Minibinder substitutions at the surface of a rosid C2 domain-containing protein

The target was a C2 domain-containing protein from rosids, and the sequence used may represent only one domain of it. Its site combined helical, strand and loop surfaces and faced a 65-residue helical minibinder. All structures and binding effects described here were predicted by computation, and none was measured experimentally.

Target sequence: MSNLKLGVEVVSAHDLMPRDGEGSSSAFVEIHFDDQRFRTTTKEKDLNPVWNETFYFNVSDPNNLPNIALDAFIYHRIKANNSKSFLGKVRLNGTSFVPYSSDAVVLHYPLGKRNFLSRVKGELGLKVFLTDDPSIKISNLLPAMESSVQGWP

Starting binder sequence: SADEEEAARLKRKLTVLKVALMLRKVEYKQLMGAGEFAEAAVVRREIGETKRRIRRIKREIAKYE

This is the structural model for those sequences.
Amino acid sequence: MSNLKLGVEVVSAHDLMPRDGEGSSSAFVEIHFDDQRFRTTTKEKDLNPVWNETFYFNVSDPNNLPNIALDAFIYHRIKANNSKSFLGKVRLNGTSFVPYSSDAVVLHYPLGKRNFLSRVKGELGLKVFLTDDPSIKISNLLPAMESSVQGWP
Amino acid sequence: SADEEEAARLKRKLTVLKVALMLRKVEYKQLMGAGEFAEAAVVRREIGETKRRIRRIKREIAKYE
């Protein structure tokens, strides 16, 4: 029986745009892959946050991986109304992120805009790998379920 | 048995390597088609390394058969 997962470690971000009106941002990352969604914890008032949080996605059909993208969205959390402000996006095609888990390295991706009027800066550090490890931690799957209930449309 | 468990672990690792090889071959074709020859050469090297790992694991699995 296949135990194939796509592992994504959200390592850090660097040089984020300030969005809190006080020269900083309180950022979290939301990761989407194949109708699965997880989010990191929020790092309060830090333009260079470090998460080191790993999430595992089920790979239902390995042969379809070239047709699936991984989307990572970075947001500033607005506590006053429990909403979020866009800080940037990274999109990775399934063909572009296949180092082995033992050979996987952190790569830093420039943050992209969602439209021409957006201003973004900085980068997001991700480590992306395939794994067959049966000891995959279930706790890394649970935080996104809790986060996806709170503060999402 | 311990031998059966080790063989199963190796077979799972072989599955991951075969998927990785397939994805790198697709990436290689895309890079060559886009004229990104320097990046394609790096991926071609990774394909070779992956094939060697696959051969090594297949030999290890064969010890249990």
């Amino acid at each position: 029986m296949s135990n194939l997962k796509l592992g994504v470690e959200v390592v850090s971000a660097h040089d984020l745009m300030p969005r809190d009106g006080e020269g900083s941002s309180s950022a979290f990352v939301e990761i989407h892959f194949d109708d699965q969604r997880f989010r990191t914890t929020t790092k309060e008032k830090d333009l260079n946050p470090v998460w080191n949080e790993t999430f595992y996605f089920n790979v239902s059909d390995p042969n379809n991986l070239p047709n699936i993208a991984l989307d990572a969205f970075i947001y500033h959390r607005i506590k006053a109304n429990n909403s979020k402000s866009f800080l940037g996006k990274v999109r990775l095609n399934g063909t572009s992120f296949v180092p082995y888990s033992s050979d996987a390295v952190v790569l830093h991706y420039p943050l992209g805009k969602r439209n021409f009027l957006s201003r973004v800066k900085g980068e997001l550090g991700l480590k992306v790998f395939l794994t067959d490890d049966p000891s995959i931690k279930i706790s890394n799957l649970l935080p996104a379920m809790e986060s996806s209930v709170q503060g999402w449309p | 048995s311990a031998d059966e468990e080790e063989a199963a672990r190796l077979k799972r690792k072989l599955t991951v390597l075969k998927v990785a090889l397939m994805l790198r071959k697709v990436e290689y074709k895309q890079l060559m088609g886009a004229g990104e020859f320097a990046e394609a050469a790096v991926v071609r090297r990774e394909i070779g390394e992956t094939k060697r790992r696959i051969r090594r694991i297949k030999r290890e699995i064969a010890k249990y058969e």

The site comprised target helical segments around Pro62–Pro66 and Thr95, a strand bearing Leu130 and Thr131, and loops containing Pro99, Tyr100 and Asp132. The binder approached it mainly through its first helix, with Arg53 of the second helix reaching target Asp103. Substitutions were all made in the binder, in the first helix unless noted. Each variant was built from and compared with the working design, the best so far, which was initially the starting sequence.

1. Arg12→Glu/Met22→Tyr/Leu23→Val was disfavored by the calculation. Binder Arg12 had rested on target Asp132, Met22 on Pro66, and Leu23 on Leu65 and Pro66. The variant could not be placed reliably, so its contacts were unknown. Glutamate may have been repelled by the aspartate, and valine may have been too short for the nonpolar patch.

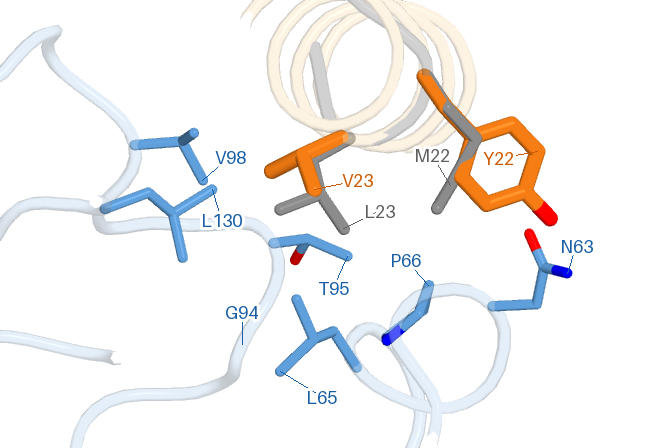
Leu23→Val and Met22→Tyr laid onto the earlier pose near target Leu65 and Pro66, with old side chains gray, new ones orange and target residues blue. Here and below, any dashes link polar atoms that lie close in one sampled model; the description keeps to bonds found in a majority of the models.

2. With Val16→Asn/Ala20→Arg/Leu23→Tyr, predicted affinity decreased, and no dependable pose emerged. Binder Val16 had lain against target Leu130 and Asp132, while Ala20 had no stable partner. Polar groups at positions 16 and 23 plausibly suited the target's leucines less well than the original hydrocarbon side chains.

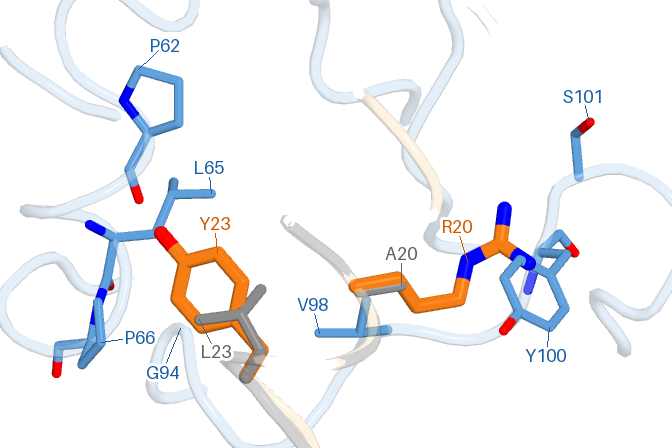
Leu23→Tyr and Ala20→Arg laid onto the earlier pose near target Leu65, Pro66 and Tyr100.

3. The modelled interface deteriorated with Ala20→Val/Arg24→Tyr/Gln30→Glu, and the binder's position became uncertain. Its Arg24 had grazed target Val98 and Pro99, and Gln30 had hydrogen-bonded to Thr95. Glutamate cannot donate a hydrogen bond as glutamine can, which may have contributed.

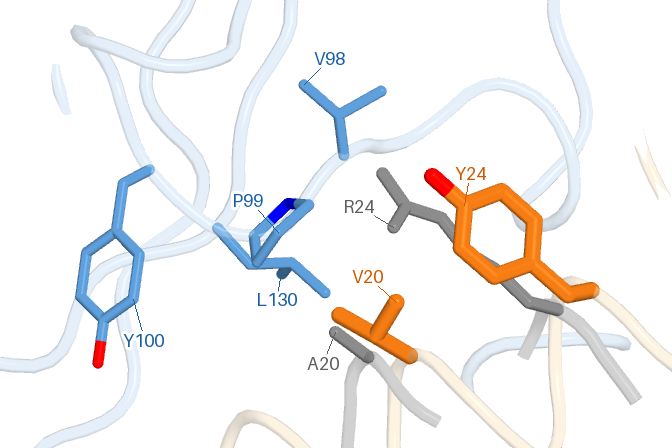
Arg24→Tyr and Ala20→Val beside target Val98, Pro99 and Tyr100.

4. Met22→Asp/Arg24→Phe/Glu27→Tyr was expected to be a weaker binder. No reliable pose showed whether the rings improved on the light contacts of binder Arg24 with target Val98 and Pro99, or of Glu27 with Thr95. A short, charged aspartate seemed a poor replacement for methionine against target Pro66.

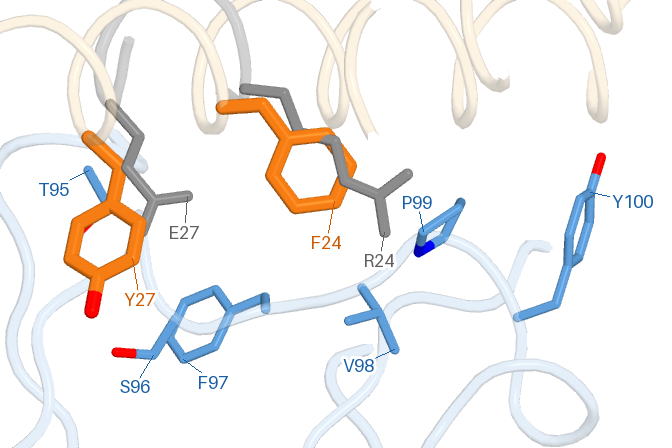
Arg24→Phe and Glu27→Tyr near target Thr95, Val98 and Pro99.

5. Lys13→Gln/Val16→Ile/Ala20→Arg lowered predicted affinity and left the pose unresolved. Binder Lys13 had made a backbone hydrogen bond with target Asp132. Even the modest enlargement at position 16 may have crowded target Leu130, although this variant also shared Arg20 with variant 2.

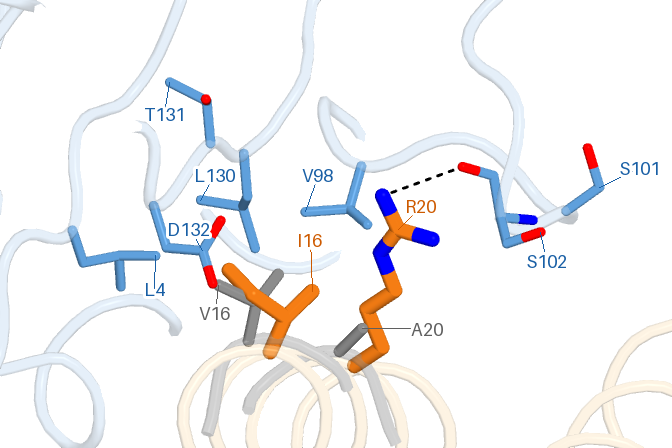
Val16→Ile and Ala20→Arg near target Val98, Leu130 and Asp132.

6. Leu17→Ala/Ala20→Val/Glu27→Asp left predicted affinity about the same and was not retained. Binder position 17 lost its packing on target Tyr100, while Val20 reached Pro99 and Asp27 settled against Thr95. These gains may have offset the loss. Since valine at position 20 was tolerated here, it was unlikely to explain variant 3 alone.

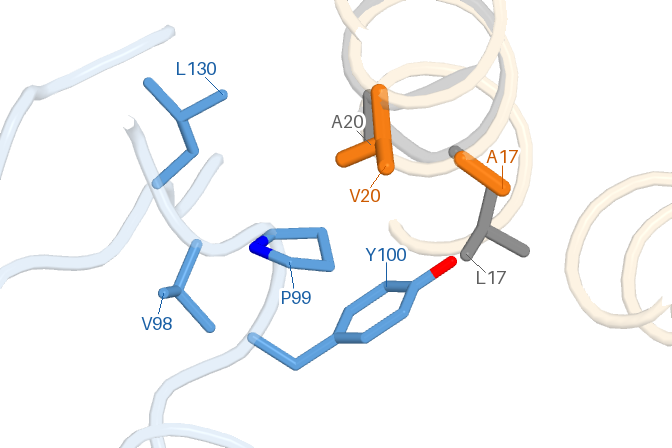
Ala20→Val and Leu17→Ala beside target Pro99 and Tyr100.

7. The calculation was essentially indifferent to Leu17→Lys/Glu27→Arg/Arg53→Leu, so the working design stayed unchanged. Binder Lys17 only brushed target Ser101 and Ser102, while Glu46 took up contact with Tyr100 and Arg27 lay against Thr95. The second helix lost its salt bridge to target Asp103, suggesting that this pairing was dispensable or could be compensated.

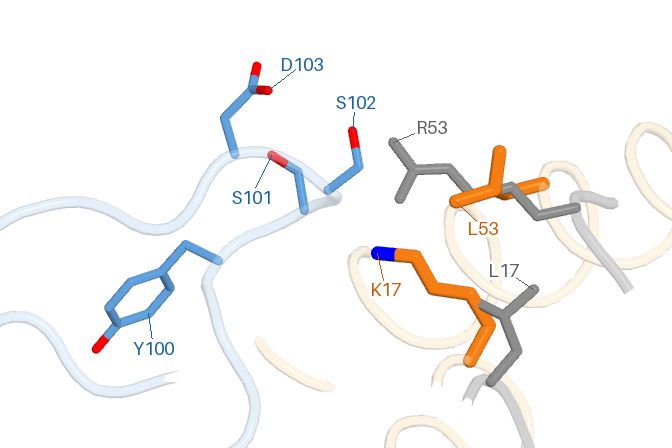
Leu17→Lys and Arg53→Leu near target Tyr100, Ser102 and Asp103.

8. For Met22→Trp/Leu23→Phe/Glu27→Ala, the modelled interface deteriorated, with no trustworthy placement. Two adjacent rings replaced the binder's flexible side chains over target Leu65 and Pro66 and may have been too bulky together. Alanine also removed the side chain that had lightly touched target Thr95.

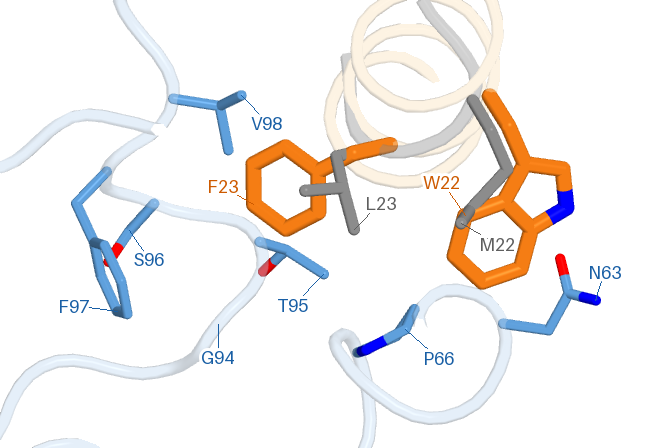
Leu23→Phe and Met22→Trp laid onto the earlier pose near target Asn63, Pro66 and Thr95.

9. Val19→Phe/Leu23→Ala/Arg53→Val was disfavored by the calculation and yielded no clear pose. Binder Val19 had sat against target Pro62, where phenylalanine may not have fitted, and alanine probably left Leu65 and Pro66 poorly covered. Losing the second-helix salt bridge was a less likely cause, given variant 7.

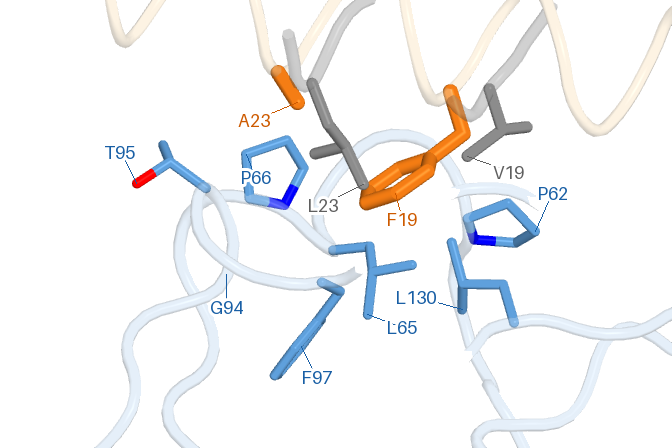
Val19→Phe and Leu23→Ala facing target Pro62, Leu65 and Pro66.

10. Predicted affinity fell with Lys13→Leu/Leu23→Val/Arg53→Met, and the complex was poorly defined. The original binder residues had contacted target Asp132, the Leu65–Pro66 patch and Asp103, respectively. As in variant 1, valine kept position 23 nonpolar but shortened it, hinting that shape mattered as well as hydrophobicity.

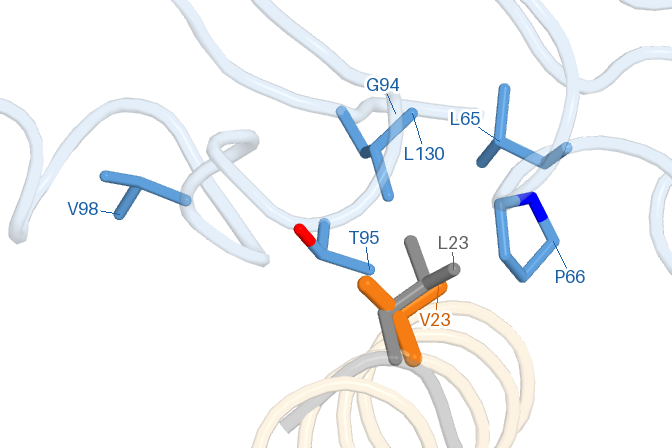
Leu23→Val near target Leu65, Pro66 and Thr95.

11. Val16→His/Val19→Tyr/Ala20→Trp was expected to bind more weakly. Three small binder side chains became rings, including the valines that had met target Leu130 and Pro62. Crowding was a reasonable explanation, but there was no dependable pose to confirm it.

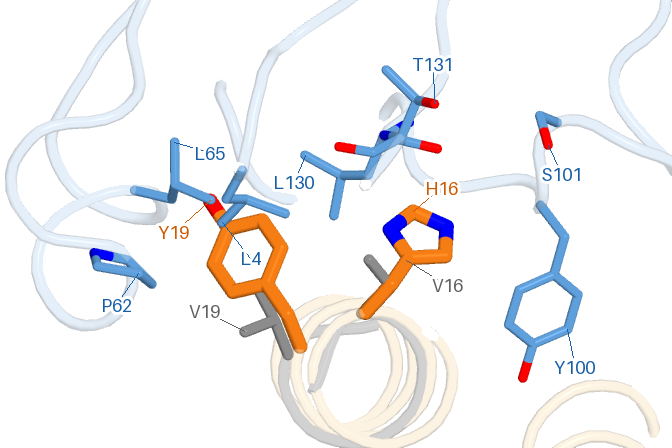
Val19→Tyr and Val16→His laid onto the earlier pose near target Leu4, Pro62 and Leu130.

12. The calculation disfavored Val16→Trp/Glu27→Tyr/Thr50→Met and could not settle on a placement. Binder Thr50, in the second helix, had no regular target contact, and Glu27 had little. The likelier difficulty was fitting tryptophan where valine had met target Leu130 and Asp132.

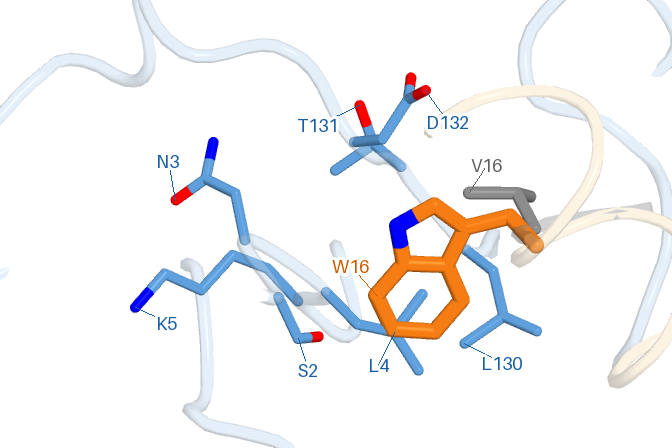
Val16→Trp beside target Leu4, Leu130 and Asp132.

13. Lys13→Asn/Leu23→Gln/Arg53→His decreased predicted affinity, again without a reliable pose. Besides altering the binder residues that had met target Asp132 and Asp103, it put a polar amide at position 23. That group would be costly to bury against target Leu65 and Pro66.

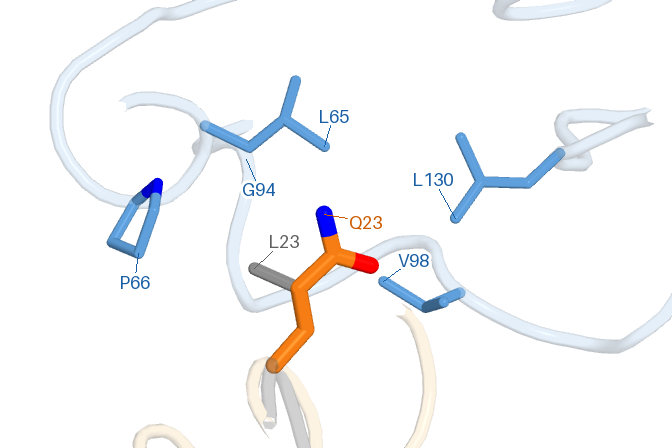
Leu23→Gln laid onto the earlier pose near target Leu65 and Pro66.

14. Thr15→Arg/Ala20→Tyr/Met22→Phe was expected to be a stronger binder and became the working design. Binder positions 15 and 20 had both lacked stable contacts. Arg15 now formed a salt bridge with target Asp132, and Tyr20 lay across Phe97, Val98 and Pro99. Phe22 kept the contact with target Pro66 and added Asn63. Charge pairing and the packing of aromatic rings on prolines could both have helped, but their contributions were not separated.

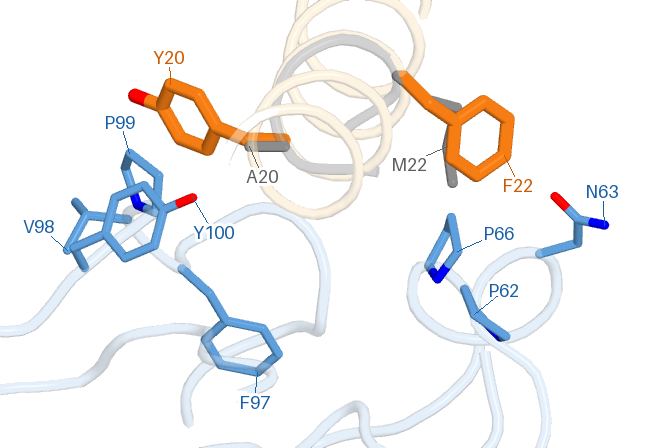
Met22→Phe and Ala20→Tyr with target Asn63, Pro66, Phe97, Val98 and Pro99.

15. With Arg15→Lys/Leu23→Phe/Arg53→Glu, the modelled interface deteriorated sharply, and no clear pose remained. In the working design, binder Leu23 had contacted target Leu65, Pro66 and Thr95, a space that phenylalanine may have overfilled. Lysine preserved the charge facing target Asp132 but had less reach than arginine, and Glu53 in the second helix risked repulsion from Asp103.

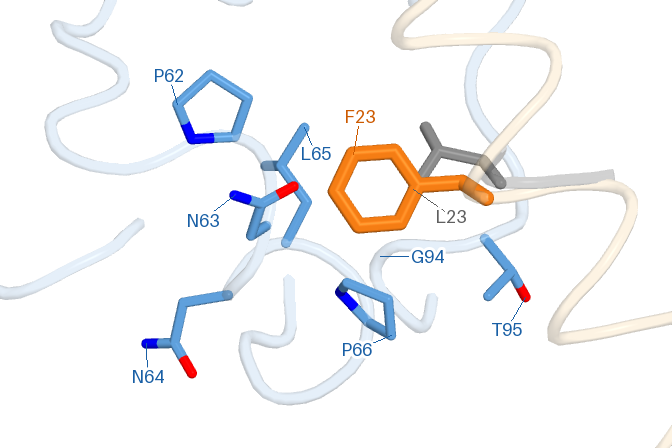
Leu23→Phe laid onto the earlier pose near target Leu65, Pro66 and Thr95.

16. Lys13→Phe/Glu27→Lys/Glu60→Lys greatly increased predicted affinity and was carried forward as the working design. Binder Lys13 had packed against target Tyr100 and made a backbone hydrogen bond with it, whereas Phe13 rested on Pro99. Lys27 kept the contact with target Thr95, and position 60, in the second helix, remained without a steady partner. Binder Leu17 lost target Pro99 and Tyr100, and Tyr20 lost Phe97. The contacts alone did not explain so large a gain. Ring packing on proline may have helped, as may added positive charge near an acidic stretch of the target.

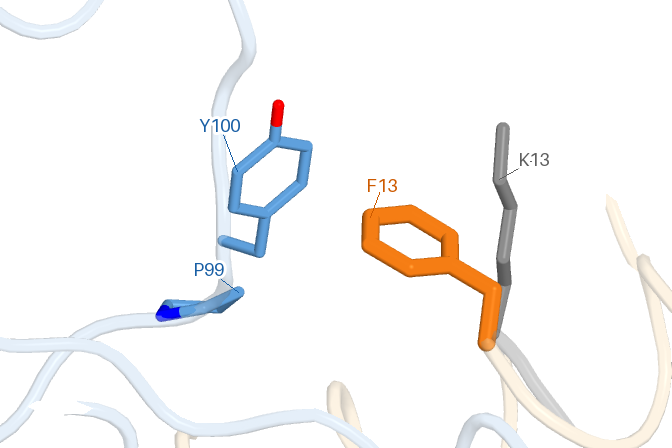
Lys13→Phe beside target Pro99 and Tyr100.

17. Val16→Ile/Tyr20→Ser/Phe22→Met was strongly disfavored by the calculation. Met22 kept the same partners as phenylalanine, but binder Ile16 and Phe13 no longer met target Pro99, and Ser20 touched Tyr100 instead of Val98 and Pro99. Binder Leu23 lost target Thr95, and Arg24 lost its hydrogen bond to that residue's backbone. New contacts of binder Leu17, Val19 and Leu23 with target Tyr100, Leu130 and Val98, respectively, did not compensate. Uncovering target Pro99 was a plausible cause.

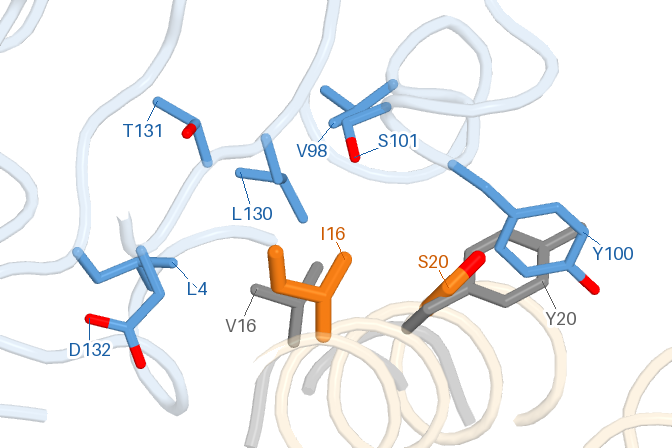
Val16→Ile and Tyr20→Ser near target Val98, Tyr100 and Leu130.

18. Arg12→Lys/Phe13→Tyr/Arg15→Met was expected to be a much weaker binder, and the pose shifted. Binder Lys12 and Met15 still touched target Asp132, but the hydrogen bond to its backbone, the salt bridge and the packing on Pro134 were gone. Tyr13 lay on target Ile138 and Leu142 instead of Pro99. The arginines may have held this end of the helix in register, although the added hydroxyl could also have promoted the shift.

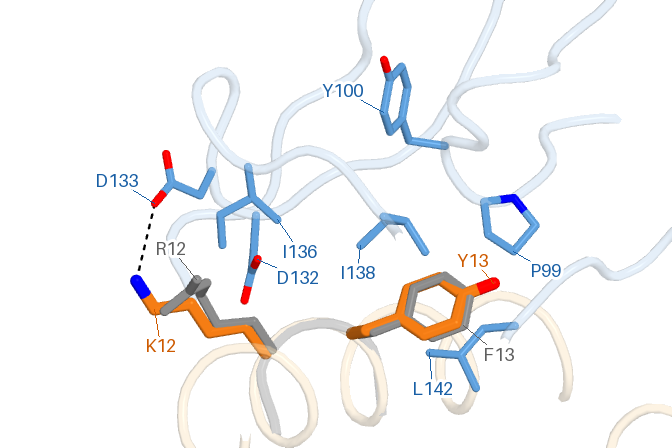
Phe13→Tyr and Arg12→Lys, with the old binder laid onto the new pose, near target Pro99, Asp132, Ile138 and Leu142.

19. Predicted affinity dropped steeply with Val19→Ile/Phe22→Thr/Leu23→Gln. Binder Val19 had contacted target Leu4 and Pro62, Phe22 had covered Asn63 and Pro66, and Leu23 had met Leu65, Pro66 and Thr95. The binder adopted a different pose in which none of the replacements had a stable partner. Polar residues at positions 22 and 23 probably undermined the nonpolar face that had seated the helix.

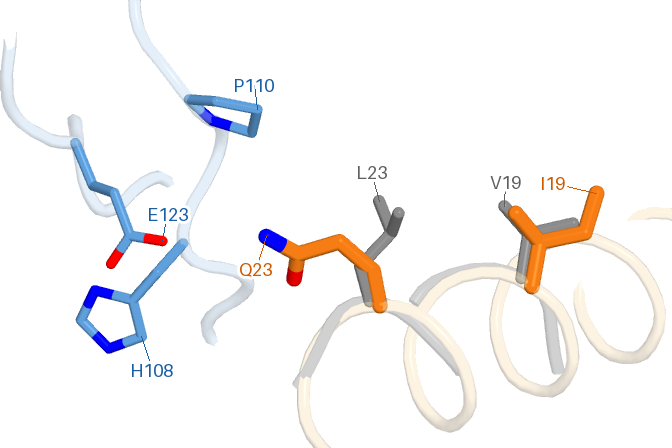
Leu23→Gln and Val19→Ile, with the old binder laid onto the new pose, shown with target His108, Pro110 and Glu123.

The best design overall was variant 16, carrying Lys13→Phe/Thr15→Arg/Ala20→Tyr/Met22→Phe/Glu27→Lys/Glu60→Lys relative to the start. It was expected to be a far stronger binder than the starting design, and its interface was modelled with confidence.

Final binder sequence: SADEEEAARLKRFLRVLKVYLFLRKVKYKQLMGAGEFAEAAVVRREIGETKRRIRRIKRKIAKYE

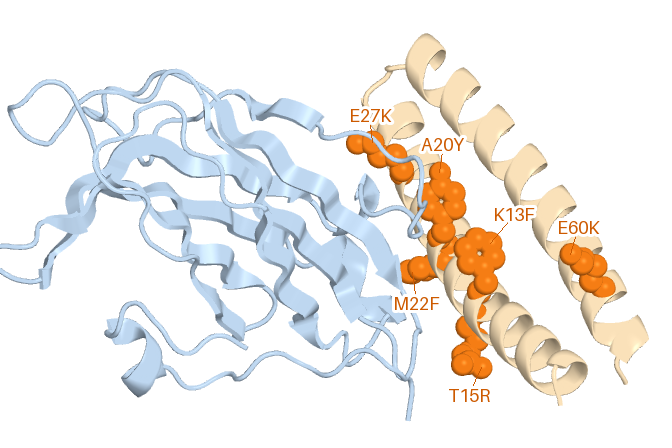
The whole final complex, with the target pale blue, the binder pale orange and side chains that differ from the start as orange spheres.

Taken together, the predictions favored a single helix with a compact aliphatic center. Binder Val16 lay on target Pro99 and Leu130–Asp132, Val19 on Leu4 and Pro62, and Leu23 and Val26 on Pro66 and Thr95, with Leu23 also reaching Leu65. Around this center they favored aromatic rings on target prolines: binder Phe13 and Tyr20 on Pro99, and Phe22 on Pro66. The preferred polar anchors were binder Arg12 and Arg15 at target Asp132, and Arg24 at the backbone of Thr95, with Lys27 alongside. Binder positions 17, 27 and 53 appeared more tolerant.

The predictions argued against enlarging binder Val16 or Val19, changing the size or polarity of Leu23, placing small polar or acidic residues at position 22, and replacing the anchoring arginines. Every variant that altered position 16, 19 or 23 was disfavored, even when the substitution was conservative. Because substitutions were always combined, these preferences remained inferences from recurring patterns in the calculations.